A binder to this site on CoA pyrophosphatase, from Gammaproteobacteria, faced a mixed chemical problem. Nonpolar side chains on strands lay among acidic loops and scattered basic residues, so shielding one patch from water meant accommodating the charges beside it. The binder was a two-helix protein of 63 residues. All structures and binding outcomes here were computed, and none had support from experiment.

Target sequence: MKRQHIIQSLEPLTGISDWTHNERDDGLTNAAVLIPLVKRNEWHILLTKRTDHLHHHPGQVSFPGGRADAIDVSPLNTALRETTEEIGIDKHLIELVGVIEPYLTVTDFCVVPIVGFVDSNFELKIDEFEVAEVFEVPLSTVLNMAEYKRKEIFWKGKNRLYWELMYNGYQIWGATAAMLYAFAERLTNMKN

Starting binder: MSRKEILYDIFIALADLQNELEEMLEAVKNAGGPNSEEIQRILREAIQAVREASRATWRQILQ

The two are predicted to dock like this:
């Protein structure tokens, strides 16, 4: 799949507004993630796995990213800052190319997914306190829509639905799987 | 209320609606019955329409 095909499936970054300085009145917390694409024999997506010692989401697979910080001007700044902090990839090795629709988590986050190309010569410097490992998923696996399973979990008094994608012993689920599904749907539908 | 604020409220409402429709689809699948497949098909179409509306709304927010 060519770079131009991927870019054409996305919304342009030029319309992304800066973070508001005011508290959200809808009860949601601002967050952003990077969907990081690396060219190998095919495109791969970089994902992290959280350490088992964290209070929230121990061992969970996620994109690099996090909550908006007071120093972040825009979602782009949040995605880049969190990527450098968590896995040490220098910002100038990342070419941001587009955005997809926000994902609203059950934990009241509004997550803006920013898509970027990462230079294949990147060097990892993992924050071992927060991140146990970084791994890559081939784009061909991400695009295989039949491999996404719809699961139920009883949580806070209600059955809740989530997507799950299993890869090479990793469980990719919840918000991460949902954002991968949305990205994959854009790439396979090509509705521009 | 500004245009972008209205569109953003619509986007959030569409996301909530999608979640509700997906829960309805799963409930119909679990309940089964003679009309289950027809109801499932219609719910899948509704979900797709809501997803398309969400993307169109987001596109307008970005302009």

In the starting model, the binder's first helix ran from target R24 past L104 to R150 and K158. Its second helix lay against target E101, P102, E185, R186 and the loop spanning E11 to I16. Edits always refer to binder residues.

The first mutant, E5Q+A15N, gave a gain in predicted affinity and became the best design so far. On the first helix, neither glutamate nor glutamine at position 5 held a steady contact, while N15 rested on target L104 as alanine had. These contacts did not explain the gain.

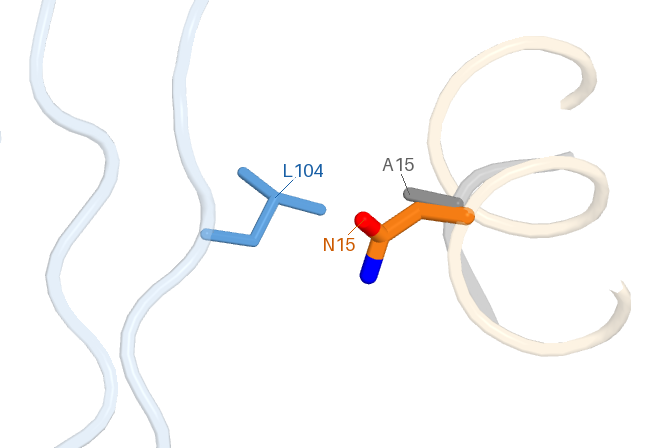
A15N beside target L104, with the old side chain in gray, the new one in orange and the target in blue. The close-ups each come from a single predicted structure, whose polar contacts are dashed; only those that persist from model to model count as bonds in the text.

Modelling suggested that E22R+E23F+L62A greatly loosened binding relative to the best design so far. The two glutamates had formed salt bridges with target R150 and K158, and L62, on the second helix, had covered target E11, G15 and I16. The mutant could not be placed reliably. Charge reversal, lost ion pairs and a smaller nonpolar side chain were all plausible causes.

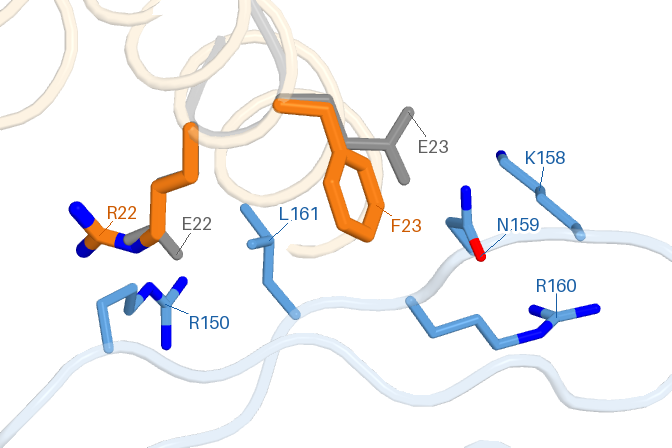
E23F and E22R overlaid on the earlier design's pose, near target R150, K158 and L161.

F11Q+E22D was also expected to weaken the complex severely. Binder F11 had lain against target E101 and P102, and E22 had paired with target R150, but the mutant had no dependable binding geometry. Glutamine lacks the broad ring and aspartate has a shorter reach than glutamate, so either edit could have contributed.

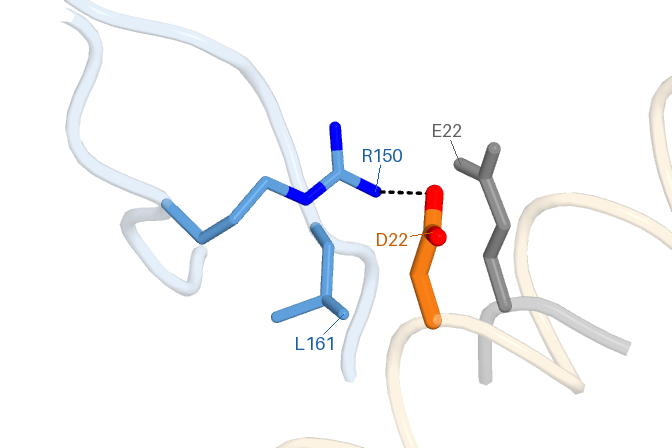
E22D with target R150 and L161.

D9K+F11Y+N30K seemed to help predicted binding greatly, and all three edits were carried forward. Two first-helix positions without steady partners acquired salt bridges, K9 to target D25 and K30 to target E152. Y11 kept the ring against target E101 and P102, reached L104, and hydrogen-bonded to the P102 backbone. Tyrosine suits such a spot because it adds a hydroxyl without giving up aromatic surface.

Elsewhere, binder Q5 now met target D25 and hydrogen-bonded to the backbone of target E23, while binder W58 reached target V99. The credit could not be divided among the edits.

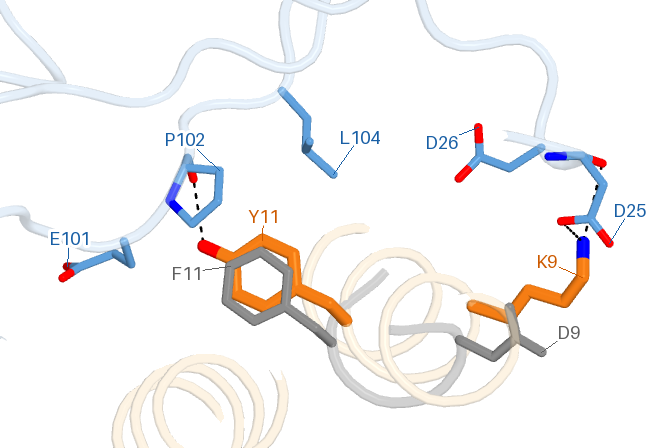
F11Y and D9K with target D25, E101, P102 and L104.

The mutant R51K+S54K raised predicted affinity and became the best design so far. On the second helix, K51 retained arginine's salt bridge to target E185, and position 54 had no lasting contact before or after. Added positive charge may have suited the nearby acids, but no new pairing at either position accounted for the result.

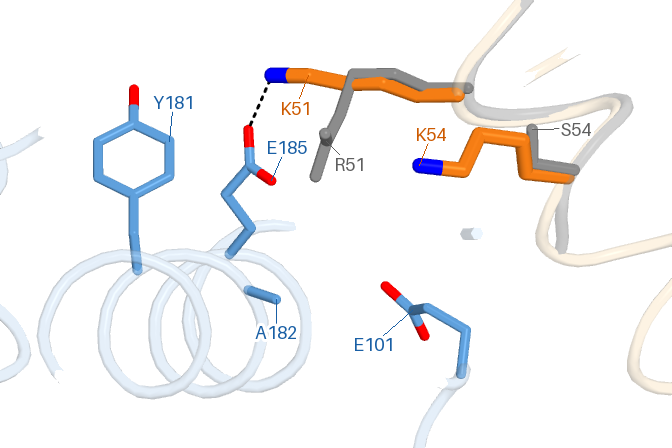
R51K and S54K near target E101, Y181, A182 and E185.

The modelled complex suggested that Y8K+K9E loosened binding. Y8 had leaned on target R24, whereas K8 only grazed target T20. K9 had held target D25 through both a salt bridge and a backbone hydrogen bond, and E9 kept neither, as might be expected of an acid facing an acidic loop. Binder Q5 also lost its hold, and the edits were dropped.

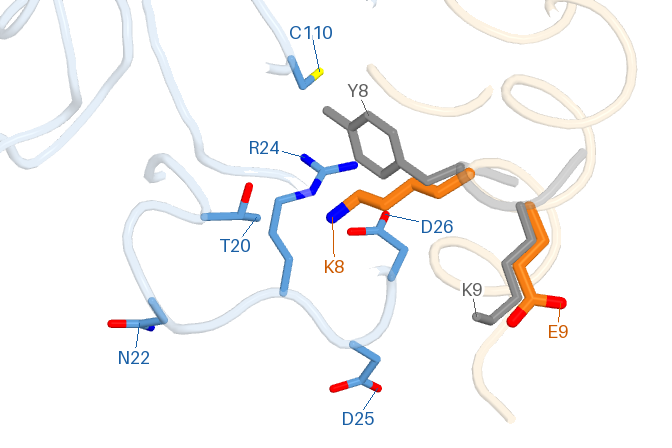
Y8K and K9E with target T20, R24, D25 and D26.

E23T+E26W was expected to leave the complex about as stable, and was not retained. T23 gave up the salt bridge to target K158 and scarcely reached target L161. W26 kept glutamate's contact with target L161, spread onto R150 and E152, and hydrogen-bonded to the latter. Either gain and loss cancelled, or neither position mattered much.

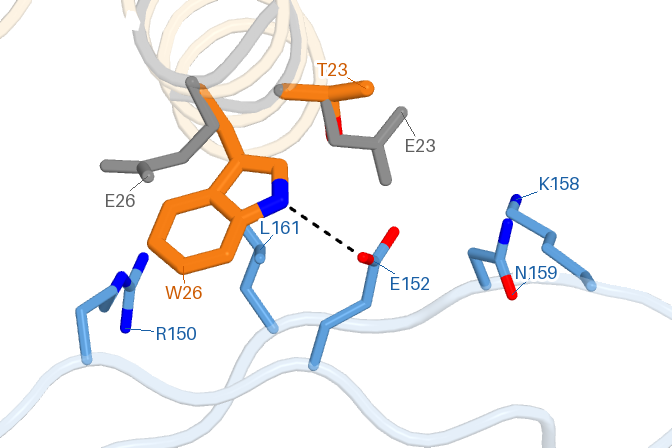
E26W and E23T with target R150, E152, K158 and L161.

Y8E+N15I+W58M appeared to hurt predicted binding badly, leaving no trustworthy model of the complex. Y8 had contacted target R24, and N15 target L104. W58 had spanned target V99, I100, E101, P102 and V112 while hydrogen-bonding to the I100 backbone. Methionine offers neither the flat indole nor its NH donor, which made W58M a reasonable suspect, though the three edits were not separated.

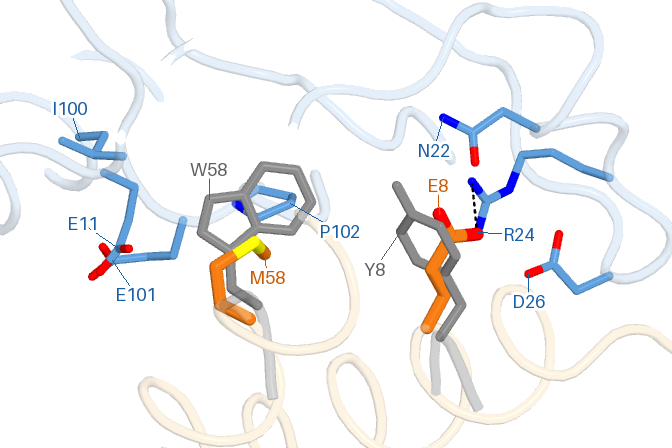
W58M and Y8E with target R24, D26, I100, E101 and P102.

K4Q+Q5L+Y8E brought a loss of predicted affinity. Q4 lost lysine's hydrogen bond to target S17, and L5, lacking a polar side chain, lost glutamine's bond to the backbone of target E23. E8 exchanged the contact with target R24 for a place near the like-charged target D26. Since this mutant also carried Y8E yet suffered less, the previous failure probably involved N15I or W58M.

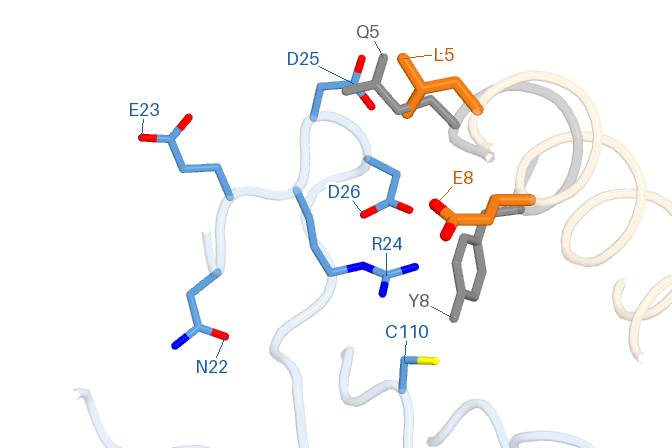
Y8E and Q5L beside target E23, R24, D25 and D26.

According to the model, M1K+Q48H made no clear difference to binding, so the best design so far stood. At the binder's N terminus, K1 formed a salt bridge with target D25, which methionine had only brushed, but binder K9 lost its backbone hydrogen bond to that residue. Position 48 stayed unengaged. A second lysine on the same aspartate may have been redundant.

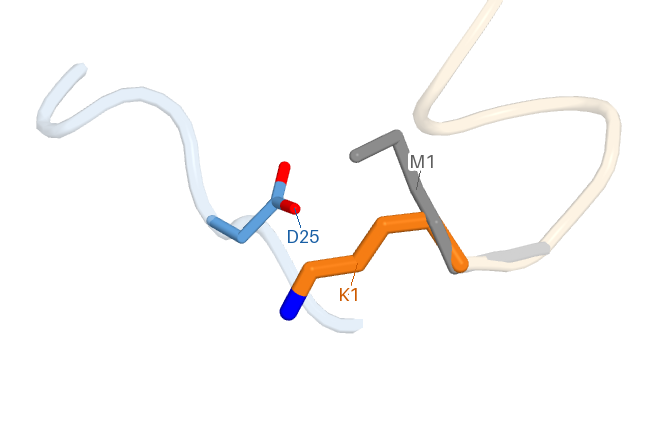
M1K beside target D25.

Y8T+E23Y was expected to weaken the complex. The short T8 made only glancing contact with target R24 and D26, and binder Q5 and K9 lost their backbone hydrogen bonds to that loop. Y23 lay against target N159 in place of K158 and L161. Losing the bridge to target K158 had been tolerated once, which pointed tentatively to Y8T.

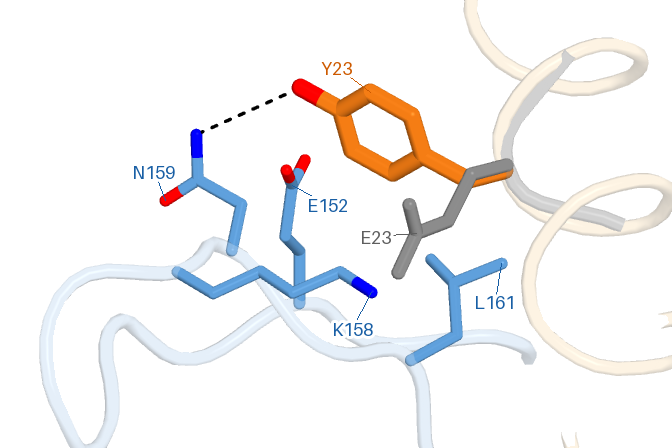
E23Y with target E152, K158, N159 and L161.

Y8Q+L62M seemed to harm binding in the prediction. M62 kept leucine's partners and added target V99, but Q8 merely skimmed the loop around target R24. Binder R55 also lost its bridge to target E185, and binder W58 its bond to target I100. Every mutant lacking Y8 had fared worse, suggesting that its ring helped seat the binder, although it was never edited alone.

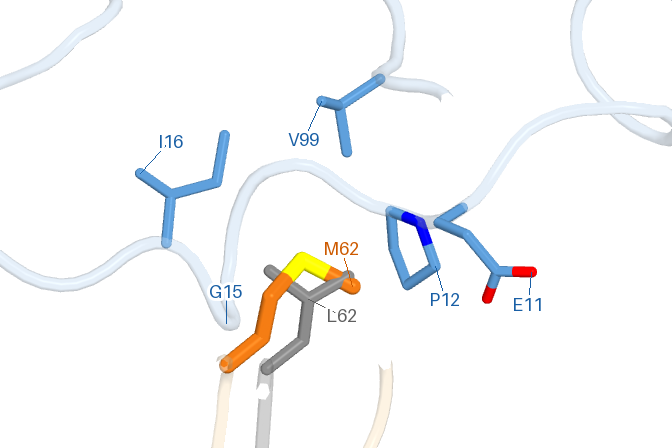
L62M with target E11, G15, I16 and V99.

For E26S+Q48F, predicted affinity stayed about level, and neither edit was kept. Serine still touched target L161, as glutamate had, and F48 on the second helix found no steady partner. Position 26 evidently could make this contact without a charge or a long side chain.

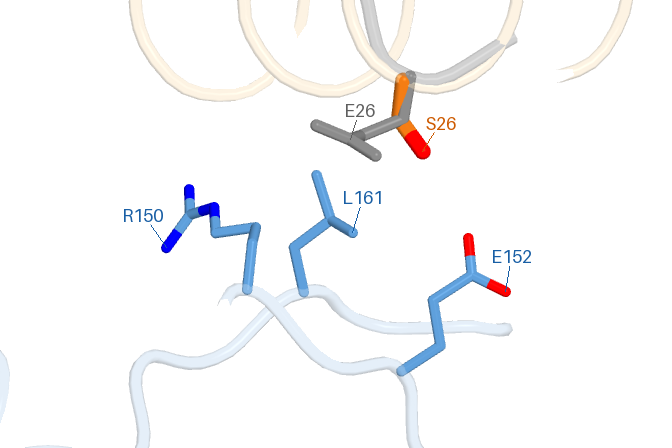
E26S near target R150, E152 and L161.

Modelling indicated that K51R+W58I loosened binding sharply, with no reliable placement of the binder. Arginine at 51 had already bridged to target E185 in earlier designs, so W58I was the likelier cause. The smaller, branched isoleucine presumably could not cover the patch around target I100 and P102, and its side chain had no hydrogen bond donor.

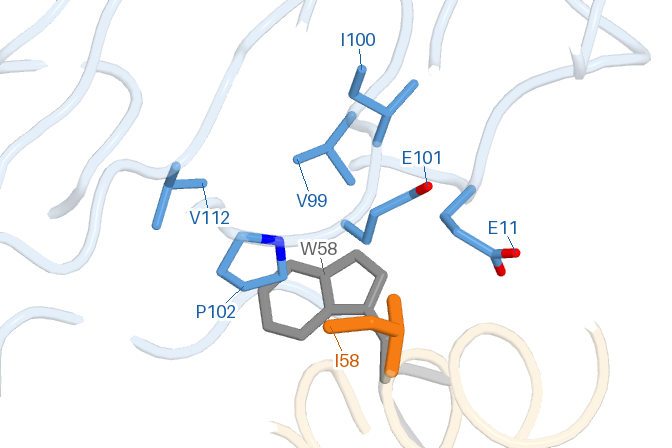
W58I with target V99, I100, E101, P102 and V112.

K4E+E26M was expected to leave the strength of the complex essentially unchanged, and was set aside. Despite the reversed charge, E4 kept a hydrogen bond to target S17 and added one to target N22. M26 touched target R150 as well as L161, while binder K9 lost its backbone bond to target D25. Extra contacts alone did not guarantee a better prediction.

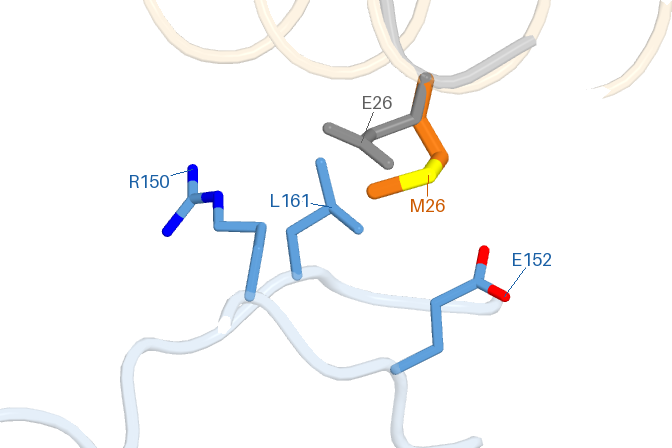
E26M near target R150, E152 and L161.

E26Y+I61T seemed to hurt computed binding. Y26 extended from target L161 onto R150 and E152, and position 61 on the second helix remained at the fringe, near target G15. Elsewhere, binder Y8 left target R24, binder R55 lost its bridge to target E185, and binder W58 lost its bond to target I100. Since position 26 had accepted tryptophan, threonine's poorer helix propensity was one possible cause, but the edits were not tested apart.

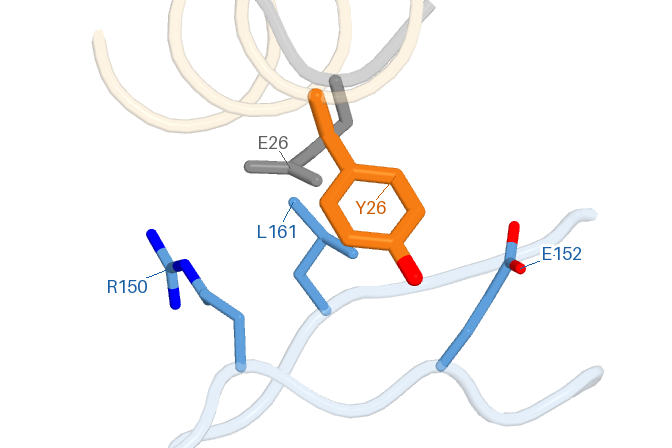
E26Y near target R150, E152 and L161.

The best design overall was the fifth mutant, which carried E5Q+D9K+F11Y+A15N+N30K+R51K+S54K relative to the start. Its predicted binding was far better than the starting design's, and its interface was modelled with confidence.

Final binder: MSRKQILYKIYIALNDLQNELEEMLEAVKKAGGPNSEEIQRILREAIQAVKEAKRATWRQILQ

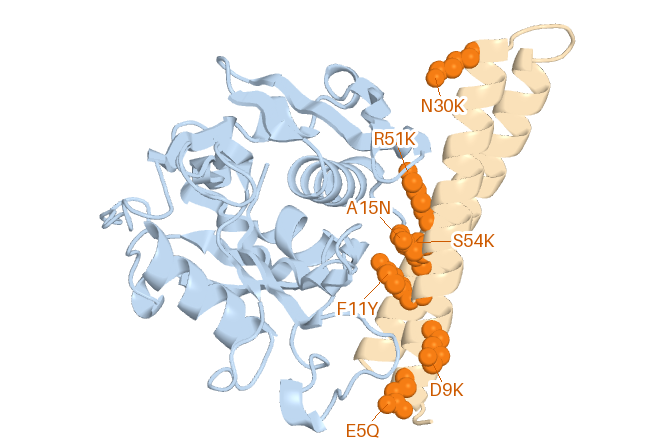
The whole final complex, with the target in pale blue, the binder in pale orange and side chains that differ from the start as orange spheres.

Taken together, the predictions favored three aromatic residues on the binder: W58 over target V99 to P102, Y11 against target P102 and L104, and Y8 on target R24. The first two also hydrogen-bonded to the target's backbone. Binder I12 and N15 added packing on target L104, and binder L62 supplied a nonpolar side chain for target G15 and I16.

Around these, the favored designs matched local charge. Binder K9, K30 and K51 faced target D25, E152 and E185, binder R55 and R59 paired with target E101 and E11, and binder E22 met target R150. A polar Q5 on the binder reached the backbone of the acidic loop, while binder positions 1, 4, 26 and 48 appeared more permissive. With the caution that every mutant combined edits, the predictions argued against removing the aromatic rings, placing acids at binder positions 8 or 9, and shortening or reversing the charge of the glutamate at binder position 22.